Scientist: The target is a 2Fe-2S ferredoxin-type domain-containing protein from Blastocystis hominis: MAFLLRSVPLLTKRTCYSVFTRQFGVEFKLHSVADEDTIDVEADKGLTLLDVCQNEGVDVTAVCGGGGSCGSCNVILPQDLFDALPPAKEQEAELLNTVVFGRKPTSRLACCVKISEKFAGKTIEVPLPL

The starting antibody Fv, numbered sequentially along each chain, is: VH: EVQLVESGGGVVQPGRSLRLSCAASGFTFSDYLMHWVRQAPGKGPEWVAVIRGEGRNSHSADSVKGRFTISRDNSFNTLYLQMNSLGPEDTAVYYCARGGGTIGSGISPFGFDFWGQGTLVTVSS VL: QSVLTQPPSVSGAPGQRVTISCTGSSSNSGKFGLVHWYQQLPGRAPKLLIFDNNKRPSGVPDRFSGSKSGTSASLAITGLQTEDEAYYYCQSKDNDRPALVFGGGTKVTVL

The predicted pose of the binder on its target:
Amino acid sequence: MAFLLRSVPLLTKRTCYSVFTRQFGVEFKLHSVADEDTIDVEADKGLTLLDVCQNEGVDVTAVCGGGGSCGSCNVILPQDLFDALPPAKEQEAELLNTVVFGRKPTSRLACCVKISEKFAGKTIEVPLPL
Amino acid sequence: EVQLVESGGGVVQPGRSLRLSCAASGFTFSDYLMHWVRQAPGKGPEWVAVIRGEGRNSHSADSVKGRFTISRDNSFNTLYLQMNSLGPEDTAVYYCARGGGTIGSGISPFGFDFWGQGTLVTVSS
Amino acid sequence: QSVLTQPPSVSGAPGQRVTISCTGSSSNSGKFGLVHWYQQLPGRAPKLLIFDNNKRPSGVPDRFSGSKSGTSASLAITGLQTEDEAYYYCQSKDNDRPALVFGGGTKVTVL
């Protein structure tokens, strides 16, 4: 039953441990200004932060389909996480400086940020999307 | 052709309210950011507020936050500004202005490519 | 409240070149987004003249041009004509706050 729990022929289980177990997602928080709410999320490494927002139903604008070309998916990172990530590449930095409304010093485009263990326990602010 | 026509201006006493309207035509209204911009006599323009095309999200300038509310009705192609607790510093011509669209509009999101002719609001005792 | 500074006036004789500067305030890091320029004739609404730093809308003569470098932007008018006498405003987004901002305006006088 690829239906959802636990099984597989079962086994799956088993398997076999880290080789046969699923990787655990990284746990962190999203604070949505639009919803006035903070939610706990668990996300697999390698997803973009935009993917996580969309999967959780957090209102974020992504009019360009997440390709990093429109500047609509601004998020605000805590300073320690911002400093720990690779800096924004030239195209992202240009959008942040020219077209993003409500930019803050630790802003990044959610489509350009990939989930890693550095996110564990952090709270990401998702401002009103414009 | 793009047209923006403001209405609802007038003379009011301090502390009172007014509601401005802007009728839009000649473009797909719901595709565009819309703004209010005001200009006090003898002064340059001042941005007042912006609202996203689908109407869910908006932001007002600090000088009017908590007193002015921008809104839109996309079924009637109309932009609104509700102005409460008016004071003499709010005396200005109020312009409806079109911002950037979501697809291929030419101007980037936070410029104003079309302006109405404005409606005058005077707050005096 | 303006974070964009313009000279209050510039003047030139017909046929000459004038420039209008638009400079970000150092108290706001001096950074701002794409710059737009508006011409305002007396008694009229502002009209878009230059957008996205250096692009001209259809119908604007090529004697109007714009540029941006660092924390400063410039509007140039070449071949100055008497009908160019107007107020000119630069406008951008604030790079550090959720605000759109105009310069204080520059009156162009044709001598």
């Amino acid at each position: 039953m690829a239906f959802l729990l636990r099984s597989v022929p079962l086994l799956t289980k088993r398997t076999c441990y880290s080789v046969f177990t699923r990787q655990f997602g990284v746990e962190f928080k999203l604070h949505s200004v639009a919803d006035e709410d903070t939610i706990d999320v668990e996300a697999d490494k390698g997803l973009t932060l935009l993917d996580v927002c969309q999967n959780e139903g957090v209102d974020v604008t992504a009019v360009c389909g997440g390709g990093g070309s429109c500047g609509s998916c601004n998020v605000i990172l805590p300073q320690d996480l911002f400093d720990a990530l690779p800096p924004a590449k030239e195209q992202e930095a240009e959008l942040l400086n020219t077209v993003v409304f409500g930019r803050k010093p630790t802003s990044r485009l959610a489509c350009c940020v990939k989930i890693s263990e550095k996110f564990a326990g952090k709270t990401i602010e998702v401002p009103l999307p414009l | 052709e793009v047209q923006l026509v403001e209405s609802g201006g007038g003379v009011v006493q301090p502390g009172r309210s007014l509601r401005l309207s802007c009728a839009a035509s000649g473009f797909t209204f719901s595709d565009y950011l819309m703004h209010w911009v005001r200009q006090a006599p003898g002064k340059g323009p001042e941005w007042v507020a912006v609202i996203r095309g689908e109407g869910r999200n908006s932001h007002s300038a600090d000088s009017v936050k908590g007193r002015f509310t921008i809104s839109r009705d996309n079924s009637f192609n109309t932009l609104y500004l509700q102005m409460n607790s008016l004071g003499p510093e709010d005396t200005a011509v109020y312009y409806c202005a079109r911002g950037g669209g979501t697809i291929g509009s030419g101007i980037s999101p936070f410029g104003f490519d079309f302006w109405g002719q404005g409606t005058l609001v005077t707050v005096s005792s | 409240q303006s974070v964009l500074t313009q000279p209050p006036s510039v003047s030139g004789a017909p046929g000459q070149r004038v420039t209008i500067s638009c400079t970000g305030s150092s108290s706001n890091s001096g950074k701002f987004g794409l710059v737009h320029w508006y011409q305002q004739l007396p008694g009229r609404a502002p009209k878009l003249l230059i957008f996205d730093n250096n692009k001209r809308p259809s119908g604007v003569p090529d004697r109007f041009s714009g540029s941006k470098s660092g924390t400063s932007a410039s509007l140039a008018i070449t071949g100055l004509q008497t009908e160019d006498e107007a107020y000119y405003y630069c406008q951008s987004k604030d790079n550090d706050r959720p605000a759109l901002v105009f310069g204080g305006g520059t009156k162009v006088t044709v001598l």

Colleague: Every structure here is predicted, and the binding outcomes are computed from those structures, not measured.

Scientist: What happens with VL Phe32Tyr and Asp96Glu?

Colleague: The variant ranks better and becomes the working design. Either ring at VL 32 only grazes target Asn97, while the longer glutamate gives up a salt bridge to target Arg103. The pose shifts, bringing VH Val50, Asn57 and Phe110 against target Leu130. Burying that leucine may outweigh the lost polar contacts.

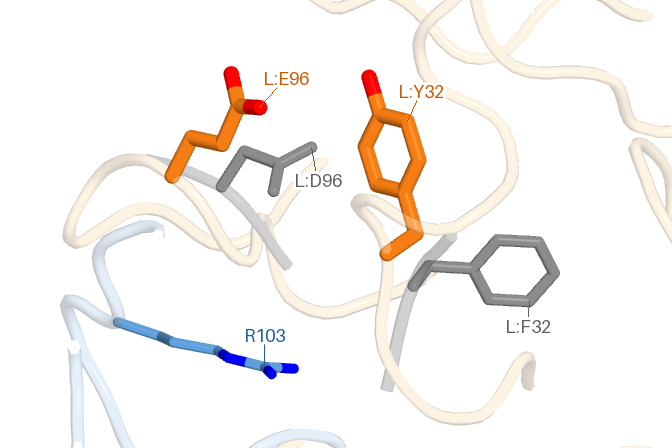
VL Asp96Glu and Phe32Tyr with target Arg103, showing old side chains in gray, new ones in orange and target residues in blue. Throughout, dashed lines are the polar contacts of just the one model drawn; some don't hold up in repeat predictions, and the text doesn't count them.

Scientist: And VH Ile103Met with VL Pro57Ala?

Colleague: Predicted affinity decreases sharply. VH Ile103 rests against target Val63 in the working design, whereas VL Pro57 has no regular partner. The variant cannot be placed reliably, so the cause is unclear.

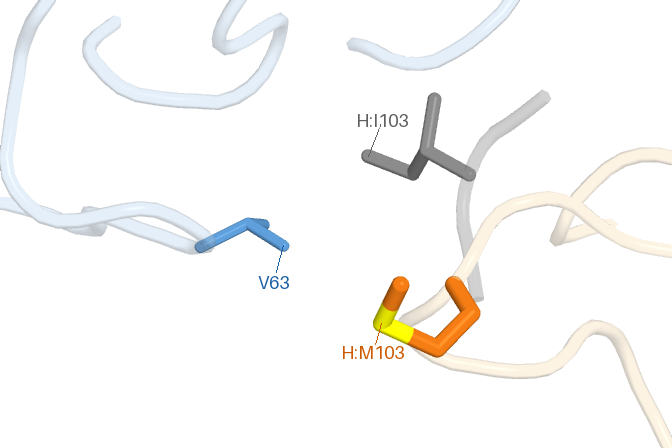
VH Ile103Met laid onto the earlier pose, with target Val63.

Scientist: Suppose VH Ser105Pro joins those two edits?

Colleague: That comes out behind the working design in the prediction. VH Ser105 has no lasting contact to lose. Proline could restrict CDR-H3, but the pose is too uncertain to tell.

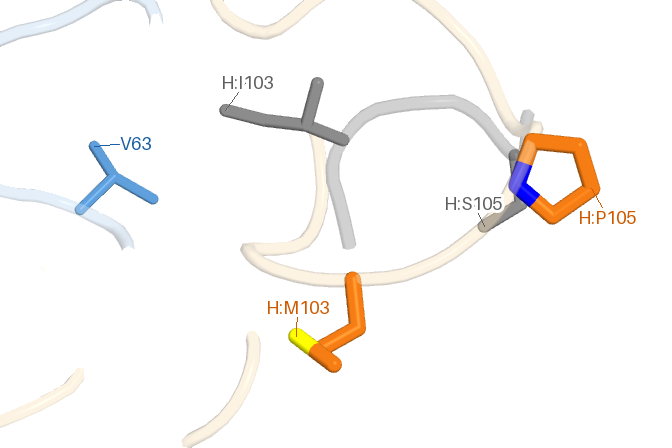
VH Ile103Met and Ser105Pro laid onto the earlier pose, with target Val63.

Scientist: What about VH Gly100Leu with Ile103Met?

Colleague: The ranking is essentially level, so the working design stays. VH 100 remains out of steady contact, and methionine only brushes target Val63 and Leu130. In a shifted pose, VH His59 gains target Leu128 while VH Pro109 leaves target Val99, perhaps an even trade.

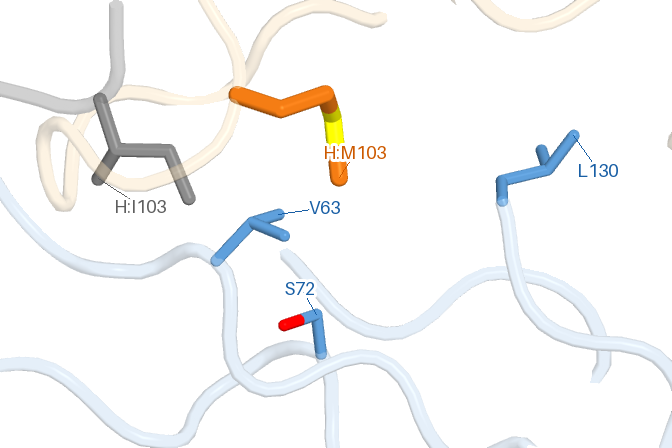
VH Ile103Met with target Val63, Ser72 and Leu130, the old binder laid onto the new pose.

Scientist: How do VH Arg52Glu and Phe110Tyr fare?

Colleague: They are computed to be highly unfavorable. VH Arg52 normally hydrogen-bonds to the backbone of target Leu130, and VH Phe110 nestles among target Val99, Phe101 and Leu130. No dependable pose emerges, but either reversing the charge or burying a hydroxyl could be costly.

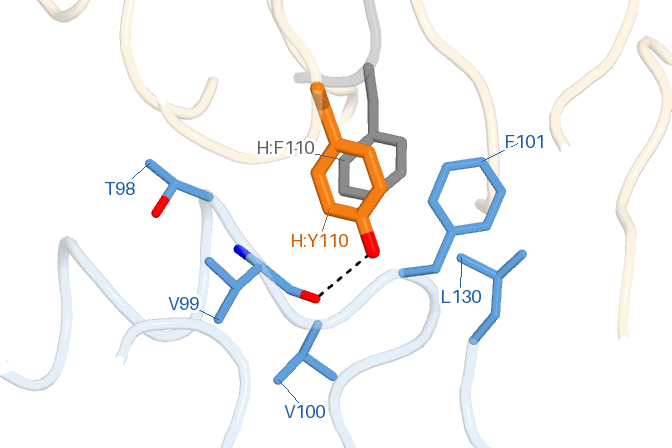
VH Phe110Tyr with target Val99, Phe101 and Leu130.

Scientist: And VH Gly100Leu and Ile103Met together with VL Gly30Val?

Colleague: Predicted affinity increases greatly, and all three enter the working design. The VH pair alone is neutral, so VL Gly30Val makes the difference in this setting. Yet neither glycine nor valine there holds the target steadily; valine may act by stiffening CDR-L1. VH 103 trades target Val63 for a light touch on Ser72, while VH His59 gains packing against target Leu128 and Leu130 and a hydrogen bond to the Pro129 backbone.

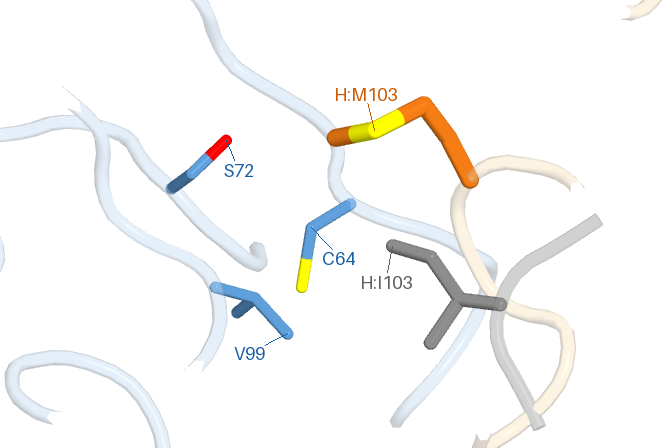
VH Ile103Met with target Cys64, Ser72 and Val99, the old binder laid onto the new pose.

Scientist: What of VH His59Phe with VL Asn95Gln and Glu96Gln?

Colleague: This ranks worse. Phenylalanine preserves the packing against target Phe101, Leu128 and Leu130, but lacks the ring nitrogens for histidine's hydrogen bonds to the target backbone. Both VL positions also lose their backbone bonds to target Arg103. Either loss could matter.

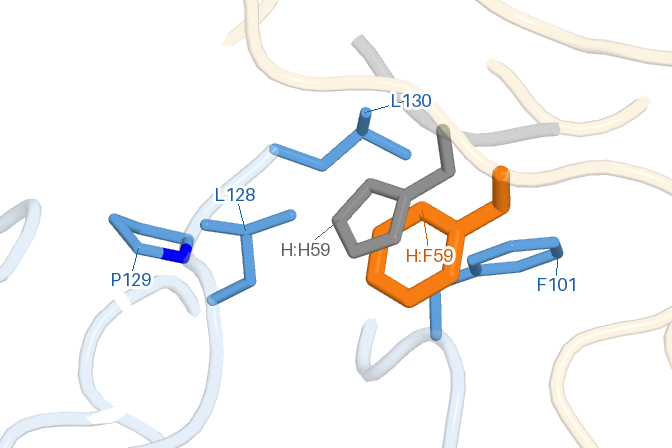
VH His59Phe with target Phe101, Leu128, Pro129 and Leu130.

Scientist: Then VH His59Ser and Pro109Arg, with VL Ala99Leu?

Colleague: They are predicted to destabilize the complex severely. The small serine scarcely reaches target Phe101 and Leu130, and drops histidine's hydrogen bonds. The arginine bonds to the backbone of target Leu130, apparently without compensating, while VL 99 still only skims target Phe101.

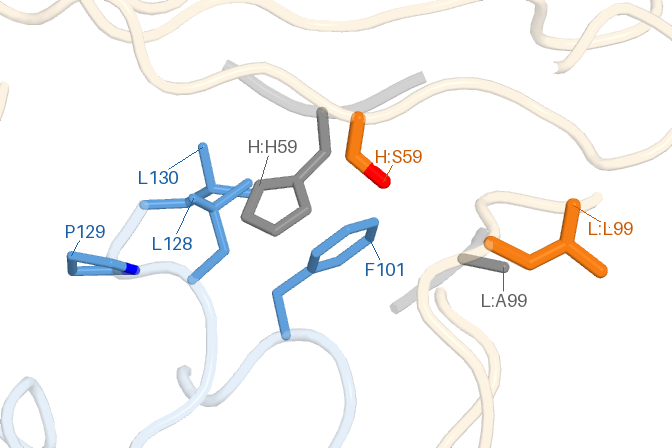
VH His59Ser and VL Ala99Leu with target Phe101, Leu128, Pro129 and Leu130.

Scientist: How about VH Pro109Leu with VL Tyr32Val and Ala99Pro?

Colleague: That variant falls far behind in the prediction, with no trustworthy pose. Valine removes a ring lying against target Asn97. The other two positions have only marginal contacts, though removing or adding proline may reshape their loops.

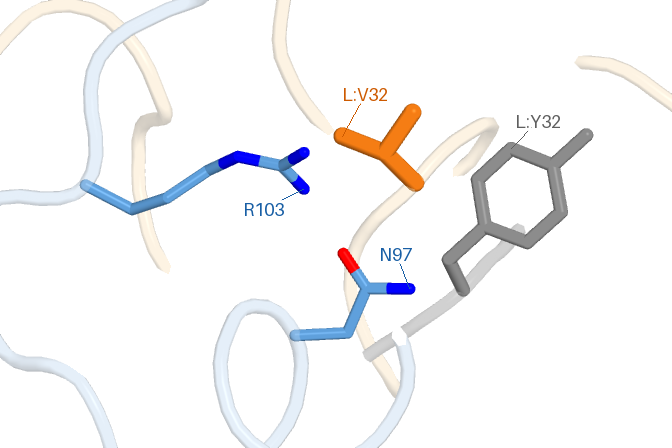
VL Tyr32Val with target Asn97 and Arg103.

Scientist: And VH Phe110Thr with VL Tyr32Phe?

Colleague: It ranks far worse, and its placement is unresolved. Threonine is probably too small and polar to fill the space among target Val99, Phe101 and Leu130, although losing the tyrosine hydroxyl near target Asn97 may contribute.

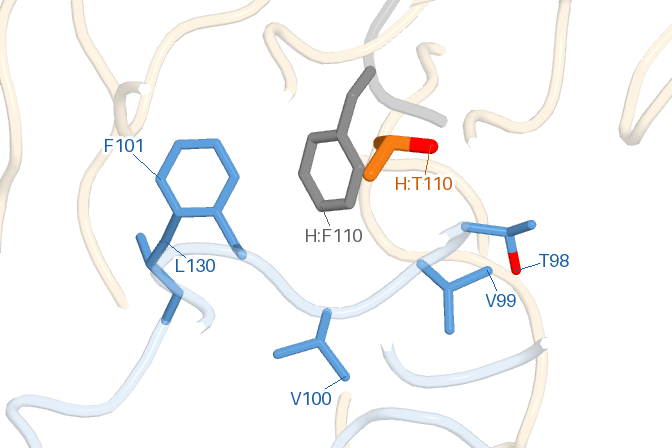
VH Phe110Thr with target Val99, Phe101 and Leu130.

Scientist: What do VH Arg52Ala, Asn57Gln and Met103Leu do?

Colleague: Predicted affinity drops steeply. Alanine still touches target Leu130 but cannot supply arginine's hydrogen bond. Glutamine moves from target Pro129 to Leu128, and leucine settles against target Ser72. VH Phe110 also loses target Leu130, suggesting a looser hold on that tail.

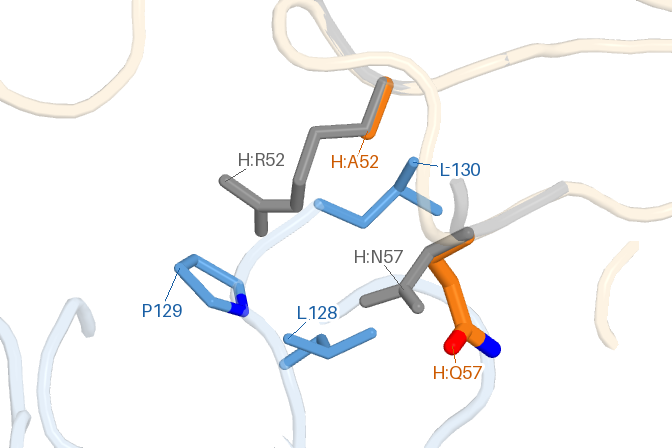
VH Asn57Gln and Arg52Ala with target Leu128, Pro129 and Leu130, the old binder laid onto the new pose.

Scientist: Consider VH Gly104Asn with VL Asn95Phe and Leu100Tyr.

Colleague: The set is computed to be very unfavorable, and gives no clear binding geometry. Phenylalanine cannot reproduce the asparagine's bond to the backbone of target Asn97, and tyrosine may crowd target Phe101 where leucine fits. VH Gly104 has no steady partner beforehand.

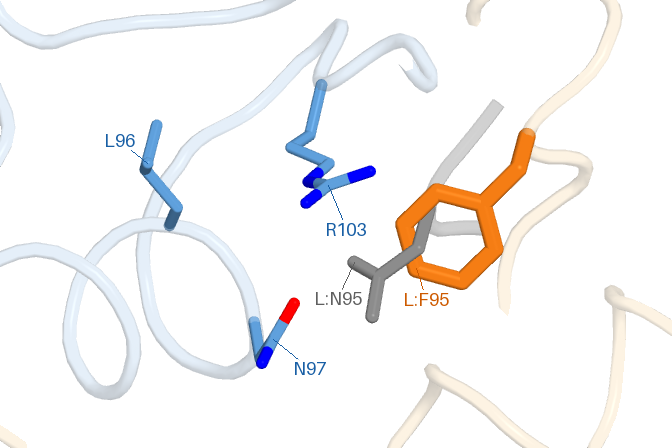
VL Asn95Phe with target Leu96, Asn97 and Arg103.

Scientist: And VH Asn57Ala with VL Pro98Gly?

Colleague: The pair ranks much worse. VH Asn57 lies against target Pro129 and Leu130, and VL Pro98 against target Phe101 and Gly102. Trimming both plausibly removes packing and loosens CDR-L3, though the new contacts cannot be read reliably.

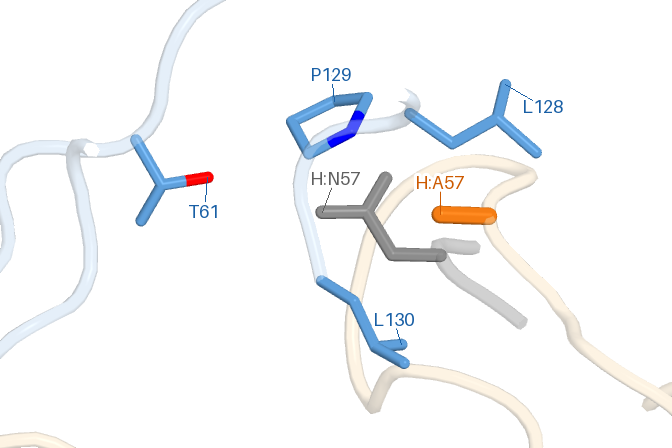
VH Asn57Ala with target Thr61, Leu128, Pro129 and Leu130.

Scientist: What about VH Asn57Met and Phe110Leu?

Colleague: These are predicted to destabilize the complex greatly. Methionine keeps target Pro129, and leucine keeps target Val99 and Phe101, but both lose target Leu130. Being hydrophobic seems insufficient without the shape to reach it.

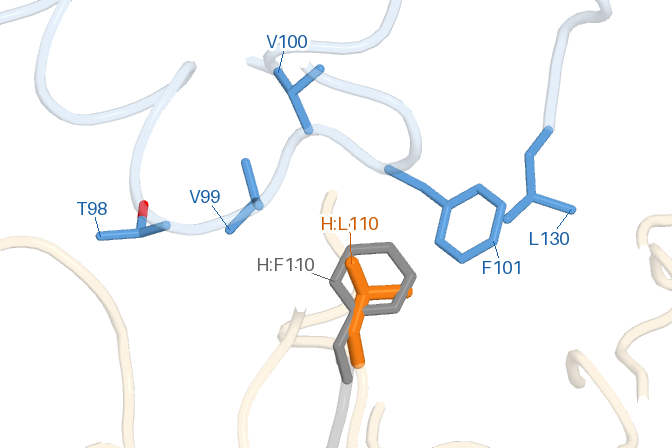
VH Phe110Leu with target Val99, Phe101 and Leu130.

Scientist: How does VH Arg52Asp with VL Tyr32Trp compare?

Colleague: It comes out far behind in the prediction. The pose moves, aspartate loses the hydrogen bond to target Leu130, and tryptophan leaves target Asn97. Leu130 ends the target chain, so its carboxylate may repel an acid at VH 52, which would also fit the glutamate variant.

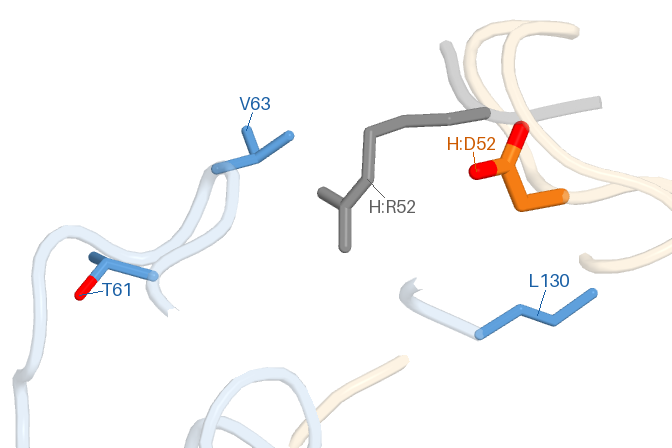
VH Arg52Asp with target Thr61, Val63 and Leu130.

Scientist: And VH Met103Phe with VL Tyr32Phe and Asn95Pro?

Colleague: Predicted affinity decreases greatly. VH Phe103 gains packing against target Val63, Ser72 and Leu130, but both VL positions let go of target Asn97. Proline, which cannot donate a hydrogen bond, also loses the link to target Arg103. Those losses may outweigh the added packing.

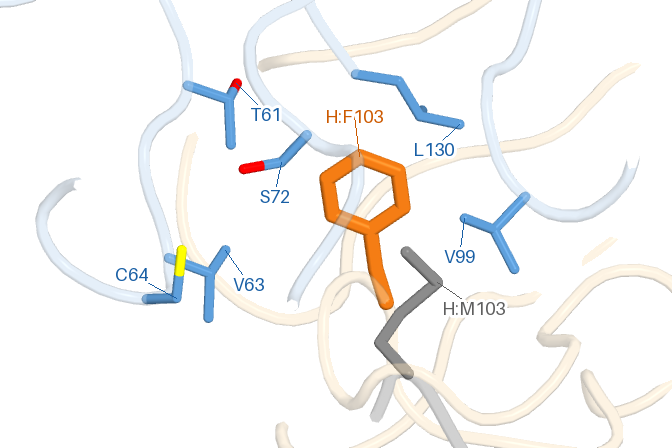
VH Met103Phe with target Val63, Ser72 and Leu130.

Scientist: Which design is best overall?

Colleague: The working design, carrying VH Gly100Leu and Ile103Met with VL Gly30Val, Phe32Tyr and Asp96Glu. It ranks far better than the start and has a confidently predicted interface: VH: EVQLVESGGGVVQPGRSLRLSCAASGFTFSDYLMHWVRQAPGKGPEWVAVIRGEGRNSHSADSVKGRFTISRDNSFNTLYLQMNSLGPEDTAVYYCARGLGTMGSGISPFGFDFWGQGTLVTVSS VL: QSVLTQPPSVSGAPGQRVTISCTGSSSNSVKYGLVHWYQQLPGRAPKLLIFDNNKRPSGVPDRFSGSKSGTSASLAITGLQTEDEAYYYCQSKDNERPALVFGGGTKVTVL

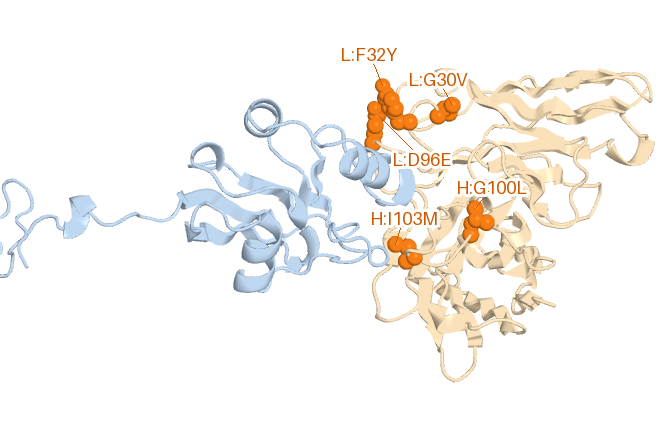
The whole final complex, with the target pale blue, the binder pale orange and side chains that differ from the start as orange spheres.

Scientist: So what does this target want from a binder?

Colleague: The predictions favor enclosing target Phe101 and Leu130. VH Phe110 and His59 reach both, with VH Trp47 and VL Pro98 and Leu100 around the former and VH Val50 and Asn57 beside the latter. They also favor side chains that hydrogen-bond to the target backbone: arginine at VH 52, histidine at VH 59 and asparagine at VL 95, supported by VL Lys93. Tyrosine suits VL 32, and valine at VL 30 seems to help indirectly.

Because the edits come in groups, individual blame is tentative. Still, the predictions argue against acids at VH 52, smaller or more polar residues at VH 110, and trading the hydrogen bonds of CDR-H2 and CDR-L3 for hydrophobic bulk.